# A nanobody against an archaeal DUF424 family protein

A protein surface built from strands and helices poses a mixed chemical problem: its polar groups need hydrogen-bond partners, while its nonpolar side chains need shelter from water. Here a nanobody faces such a surface on an archaeal DUF424 family protein.

Target sequence: MYLKIHGKDGKKTVAVCDCELLGRVLFGNGMKLDLKKYAGFYKGEKTQDAALIADALLNADSANLVGERCIKIALEKGFASEENVMHIGGVPHLQIYRFSP

Starting nanobody: QVQLVESGGGSVQAGGSLRLSCAASGNTFSIKAVGWFRQAPGKEREGVAALSKGTGLEYYADSVKGRFTVSLDNAKNTVYLQMNSLKPEDTALYYCAATNRRRIPRRPKESQFTYWGQGTQVTVSA

A model of the two together, with the target as the first chain:
């Protein structure tokens, strides 16, 4: 999994992407997800450590997750529910907001 | 504050193409998502396309997918809507919209967007 933490003006955005998905362009359900053009948003440190992913999500103001492995971690740790997951070309995508109304 | 100004509207025959531009100014680095809405005469305003800034996630209404493409030029702070294979049903006033509150997860709704342009008219004749 790739883990990237973006910090700006005291706010953190976490991007997590299963490694095999980077460089793909996905289509489905009226959505397009371009992991080729926007690879730089997702391509951070490579890790398999679920605890590192969970710690990053705990401290994030928002998160974007792509792929079954990284999203399973988020669901199992209680950061989101399965109803928040959408599929784009058979690939799960999840957005998390910490302080969303 | 963010200001949005649309341009590139006009008249075209069915099957033609147009590219709409939306110049953003002000505190633009705080924008999380941008989108295009349209309102045909006598109809409610509807979301046409949207883009989650920087994440690679785009949305298209079923009526326009495969024909329309939304994009963002960060260097110019300009949002584009490329409209191909235009149909008379695409005739509407097109609005650019932006939000600094959240990234779009799914279909964009008017209530999710904080900043709005004045609109640019697109007319497609048979």
């Amino acid at each position: 999994m790739y883990l990237k933490i973006h910090g700006k003006d005291g706010k953190k955005t976490v991007a997590v992407c299963d490694c095999e998905l980077l460089g793909r362009v996905l289509f489905g359900n009226g959505m397009k997800l371009d992991l080729k053009k926007y690879a730089g948003f997702y391509k951070g440190e490579k890790t398999q450590d679920a605890a590192l992913i969970a710690d990053a999500l705990l401290n994030a103001d928002s998160a974007n997750l792509v792929g079954e492995r990284c999203i399973k971690i988020a669901l199992e740790k209680g950061f989101a529910s399965e109803e928040n997951v959408m599929h784009i070309g058979g690939v799960p995508h999840l957005q998390i907001y910490r302080f969303s109304p | 504050q963010v200001q949005l100004v649309e341009s590139g509207g006009g008249s075209v025959q069915a099957g033609g193409s147009l590219r709409l531009s939306c110049a953003a100014s002000g505190n633009t680095f705080s924008i999380k998502a941008v989108g295009w809405f349209r309102q045909a005469p006598g109809k409610e305003r509807e979301g046409v396309a949207a883009l989650s800034k920087g994440t690679g996630l785009e949305y298209y209404a079923d009526s326009v997918k495969g024909r329309f493409t939304v994009s963002l030029d960060n260097a110019k702070n300009t949002v584009y809507l490329q409209m191909n294979s235009l149909k008379p049903e695409d005739t509407a006033l097109y609005y650019c919209a932006a939000t600094n509150r959240r990234r779009i997860p799914r279909r964009p709704k008017e209530s999710q967007f904080t900043y709005w342009g004045q609109g640019t008219q697109v007319t497609v004749s048979a």

Every structure and every effect on binding described here comes from computation, not experiment. Residues are numbered sequentially along each chain, not by an antibody scheme. Each design is compared with the parent sequence, the best found so far.

## The CDR2 and CDR3 loops

If the nanobody's CDR2 carries L57R, is binding predicted to suffer? Yes, severely. L57 rests against the target's M31 and L33, whereas the arginine design has no reliable pose. A charge is probably unwelcome on this nonpolar patch.

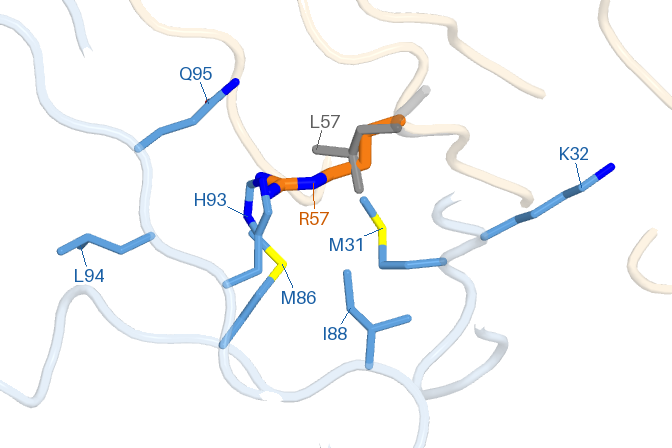
L57R laid onto the parent's pose near target M31, K32 and H93, with the old side chain gray, the new one orange and target residues blue. These views use one predicted model apiece and draw its polar contacts as dashes; only those that persist from model to model count as bonds in the text.

Are R102S and R103Y together, in CDR3, predicted to strengthen or weaken binding? They are predicted to strengthen it, and both join the parent sequence. Both arginines lie against the target's Y97, and R102 hydrogen-bonds to its S100. Afterward, S102 keeps only the Y97 contact and Y103 just grazes the target's Q95. These contacts do not explain the gain, and neither mutation can be credited alone.

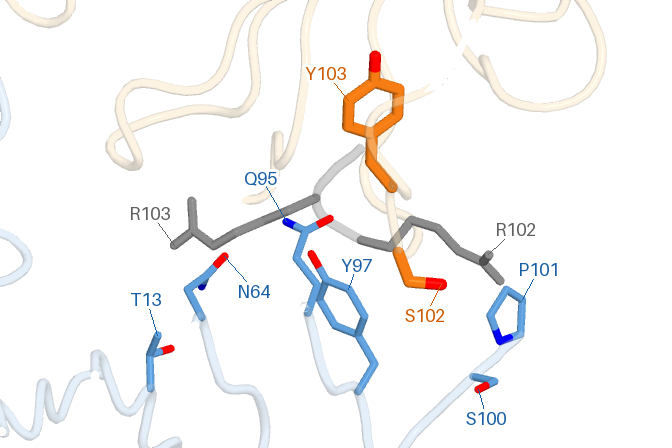
R102S and R103Y with target Q95, Y97 and S100.

Which way does pairing L57Y with Y59L in CDR2 shift predicted affinity? Steeply downward. L57 covers the target's M31 and L33, and Y59 brushes its G30 and M31; after the exchange, the binder cannot be placed with confidence. Tyrosine may fit poorly at 57, but either mutation could be responsible.

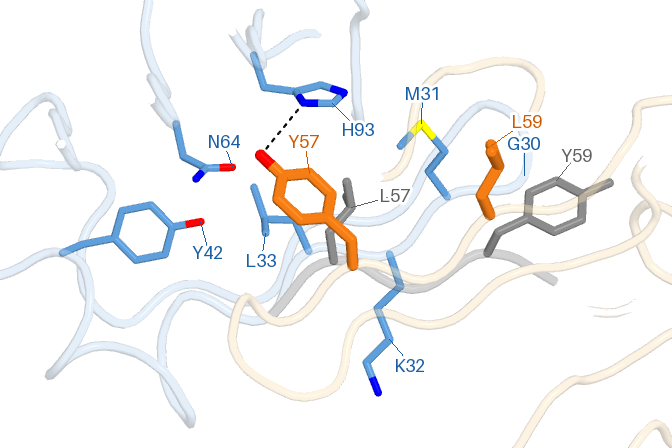
L57Y and Y59L with target G30, M31 and L33.

What does E58W, also in CDR2, do to modelled affinity? It lowers it greatly. E58 lies against the target's K32, and their backbones hydrogen-bond; with tryptophan, the pose is uncertain. A bulky ring may disturb that pairing, and it removes a negative charge beside a lysine.

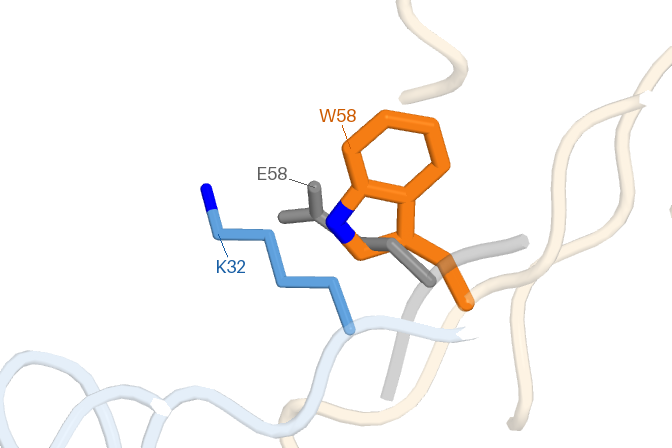
E58W with target K32.

What is the likely effect of T55L in CDR2? A large predicted loss of binding. T55 nestles against the target's F41 and N64 while its backbone hydrogen-bonds to Y42. The leucine design has no dependable pose, perhaps because the longer side chain crowds this spot.

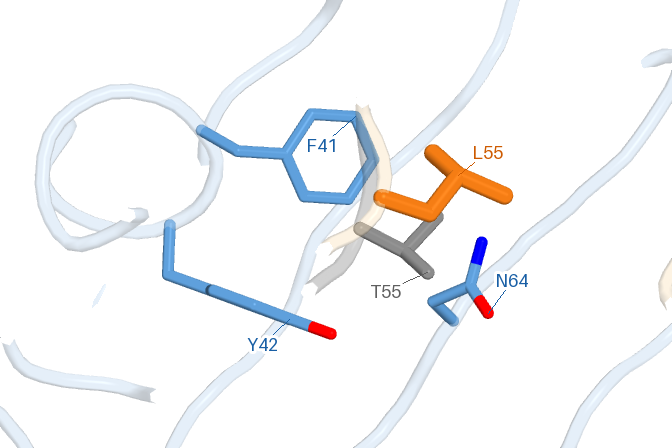
T55L with target F41, Y42 and N64.

## CDR3 and the strand from H93 to Y97

With R106Y in CDR3, does the modelled binder hold on any differently? Yes, it holds on better, and the mutation is carried forward. R106 touches only the target's M86. Y106 fits against M31, M86, H93 and Q95, and hydrogen-bonds to the H93 side chain and the backbone of H93, L94 and Q95. Nearby, the binder's Y103 settles on target Y97, and its I104 backbone bonds to Q95. A ring tipped with a hydroxyl seems to suit both the methionines and the polar strand.

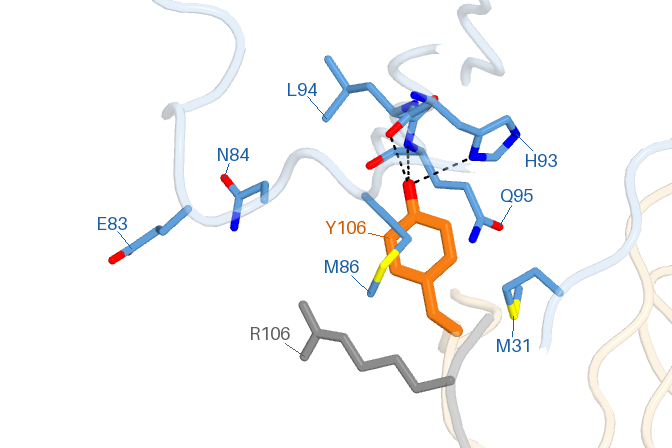
R106Y with target M31, M86, H93, L94 and Q95.

Would Y103H in CDR3 hurt predicted binding? No, it holds steady, and the parent keeps tyrosine. Either ring rests on the target's Y97, so this contact appears undemanding.

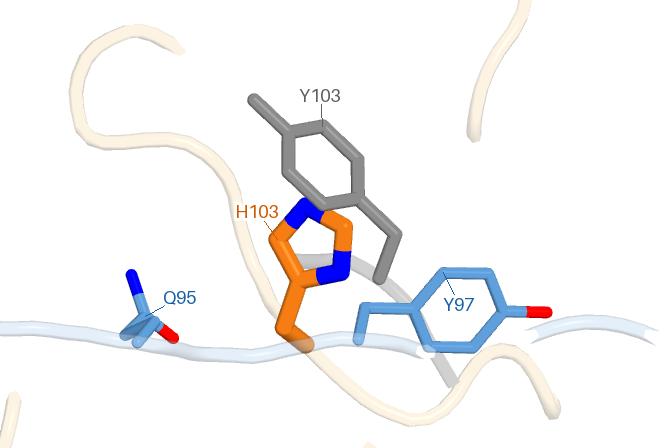
Y103H with target Q95 and Y97.

## Around the rim of the interface

Does G54V in CDR2 strengthen or weaken computed binding? Neither, so glycine stays. G54 skims the target's Y38 and F41, while valine makes fuller contact with F41. However, the binder's G56 loses its backbone bond to target D34, and its Y59 leaves M31. These changes may cancel.

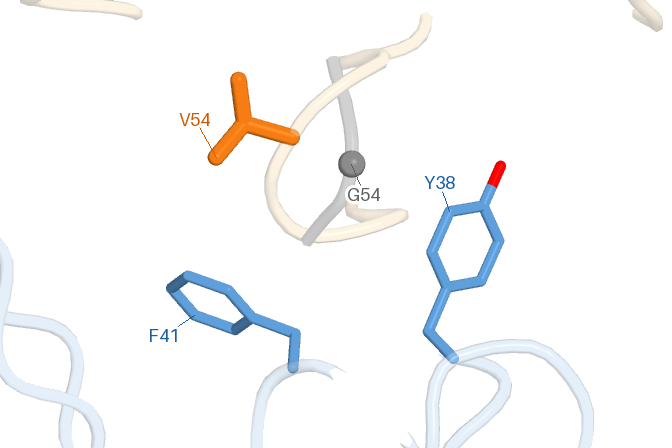
G54V with target Y38 and F41.

In which direction does R101T in CDR3 move predicted affinity? It hardly moves, and the parent is unchanged. R101 has no consistent target contact, and threonine only brushes the target's Y97. The binder's Y103 gains contacts with target T13, N64 and Y97, while its Y106 loses those with Q95, apparently an even trade.

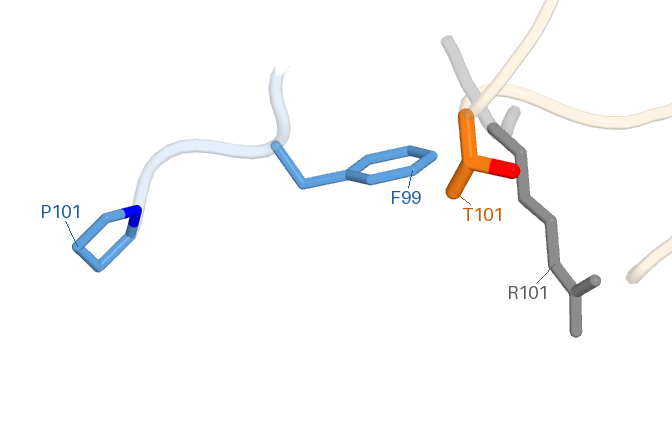
R101T with target F99 and P101.

What does S52N in CDR2 do to computed affinity? It raises it greatly, and the mutation enters the parent sequence. Neither serine nor asparagine touches the target consistently. Elsewhere, the binder's L57 reaches target H93, its I104 backbone bonds to Y97, and its R107 bonds to the N29 backbone, although G56 loses its bond to D34. The effect looks indirect, perhaps through a change in loop shape.

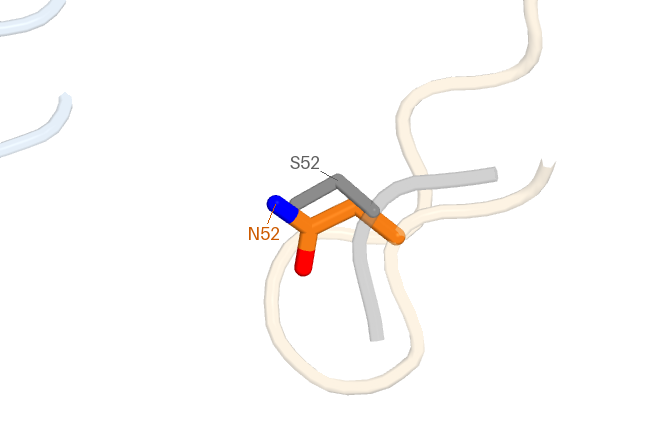
S52N, with no target residue close enough to be drawn.

## The target's strands and neighboring helix

What is the likely effect of E58D in CDR2 combined with Y106T in CDR3? Predicted binding falls sharply, and no trustworthy pose emerges. Aspartate shortens the side chain lying on the target's K32, while threonine removes the ring that spans M31, M86, H93 and Q95. Their shares of the loss cannot be separated.

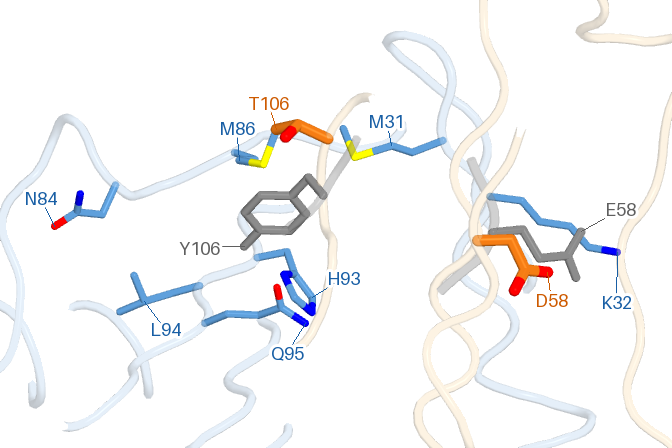
E58D and Y106T with target M31, K32, M86, H93 and Q95.

With Y106R, which restores the starting residue, does the binder's predicted grip change? Yes, it is much weaker. Arginine keeps only the target's M86, losing all of tyrosine's hydrogen bonds. The binder's L57 also leaves target M31 and H93, and its Y59 leaves M31. New contacts from binder residues 102 to 104 with Q95 and Y97 apparently cannot compensate.

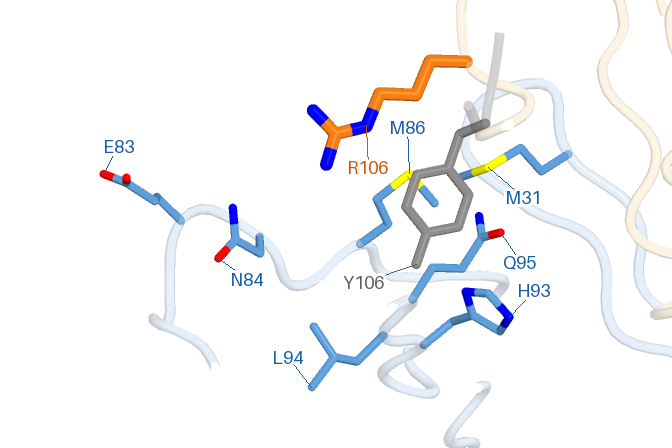
Y106R with target M31, M86, H93 and Q95.

If the mutation is Y106M, does modelled binding suffer? Yes, heavily. Methionine also retains only the target's M86. The binder's L57, Y59 and R107 lose contacts with target H93, M31 and N29, respectively. A flexible nonpolar chain seems a poor substitute for the ring.

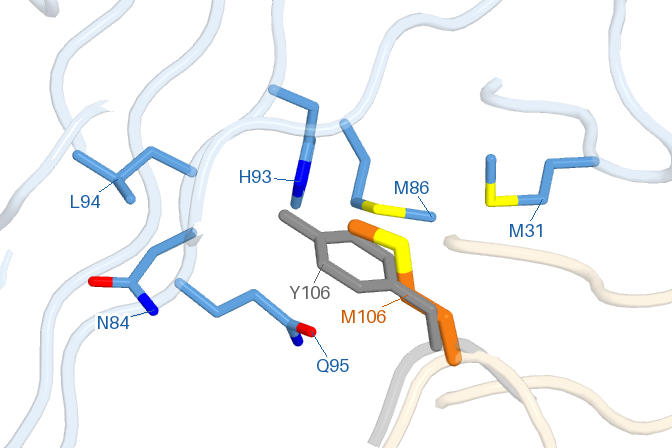
Y106M with target M31, M86, H93 and Q95.

Is G54S in CDR2 predicted to strengthen or weaken binding? Neither, and glycine remains. Serine turns a glancing touch on the target's F41 into a fuller contact, but as with valine, this seems to add little.

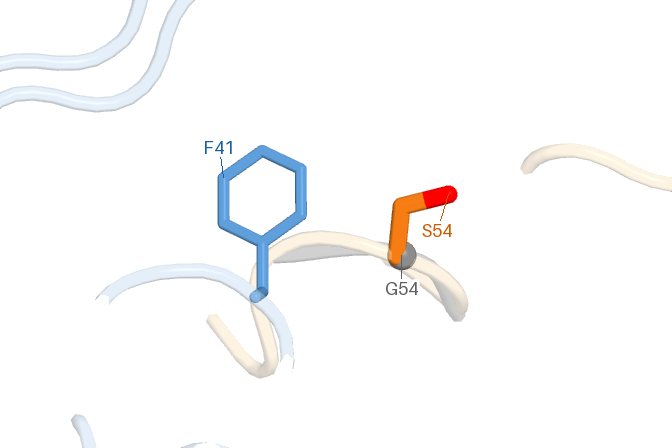
G54S with target F41.

Which way does Y106F shift predicted affinity? Downward, though less steeply than arginine or methionine. Phenylalanine still lies against the target's M31, M86, H93 and Q95, adds L94, and bonds to Q95 through its own backbone. The hydroxyl's hydrogen bonds are gone, as are the binder's L57 contact with H93 and Y59 contact with M31. This suggests that ring and hydroxyl both contribute.

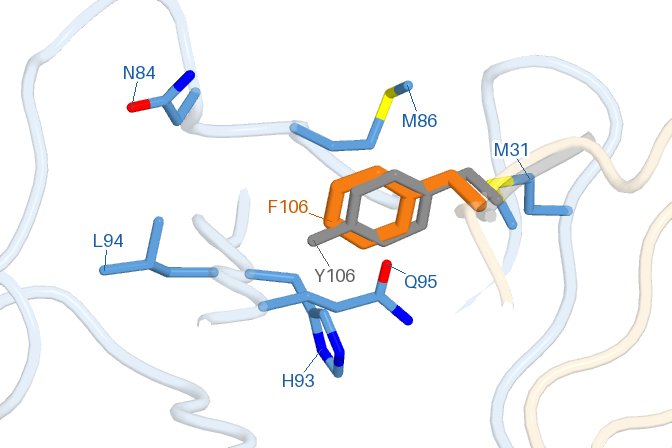
Y106F with target M31, M86, H93, L94 and Q95.

What does Y106S do to modelled affinity? It lowers it greatly. Serine keeps none of tyrosine's contacts, and the binder's L57, Y59 and I104 lose contacts with target H93, M31 and Q95, respectively. A hydroxyl this close to the backbone probably cannot reach the strand.

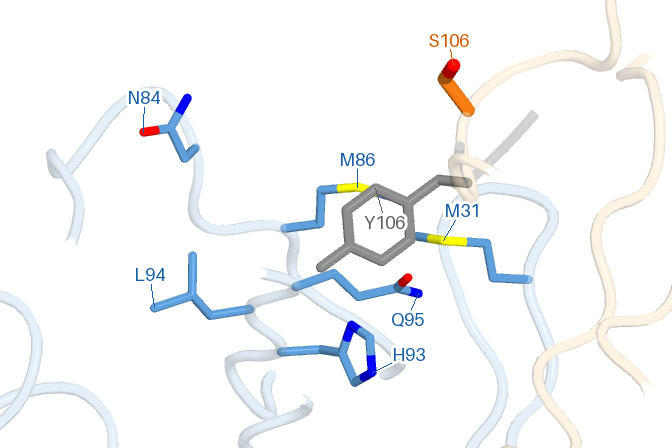
Y106S with target M31, M86, H93 and Q95.

## What this target wants from a binder

The best design carries S52N, R102S, R103Y and R106Y. It has a confidently modelled interface and is predicted to bind far better than the starting nanobody.

Final sequence: QVQLVESGGGSVQAGGSLRLSCAASGNTFSIKAVGWFRQAPGKEREGVAALNKGTGLEYYADSVKGRFTVSLDNAKNTVYLQMNSLKPEDTALYYCAATNRSYIPYRPKESQFTYWGQGTQVTVSA

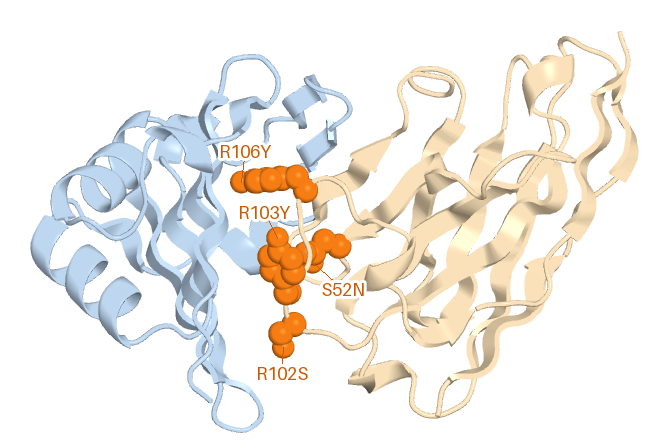
The final complex, with the target pale blue, the binder pale orange and side chains that differ from the start as orange spheres.

The predictions favor two anchors. In CDR3, binder position 106 wants tyrosine, with its ring against target M31 and M86 and its hydroxyl bonding to the H93 to Q95 strand. In and just beyond CDR2, they favor compact T55 against target F41, nonpolar L57 against M31 and L33, and E58 beside target K32, with the backbones of E58 and Y60 pairing with the target's. Asparagine is preferred to serine at binder position 52, apparently for indirect reasons.

Binder positions 54 and 101 tolerate the changes tried, and 103 accepts tyrosine or histidine against target Y97. The predictions argue against arginine at 57, bulkier residues at 55 or 58, and trading Y106 for a side chain that lacks its ring or its hydroxyl.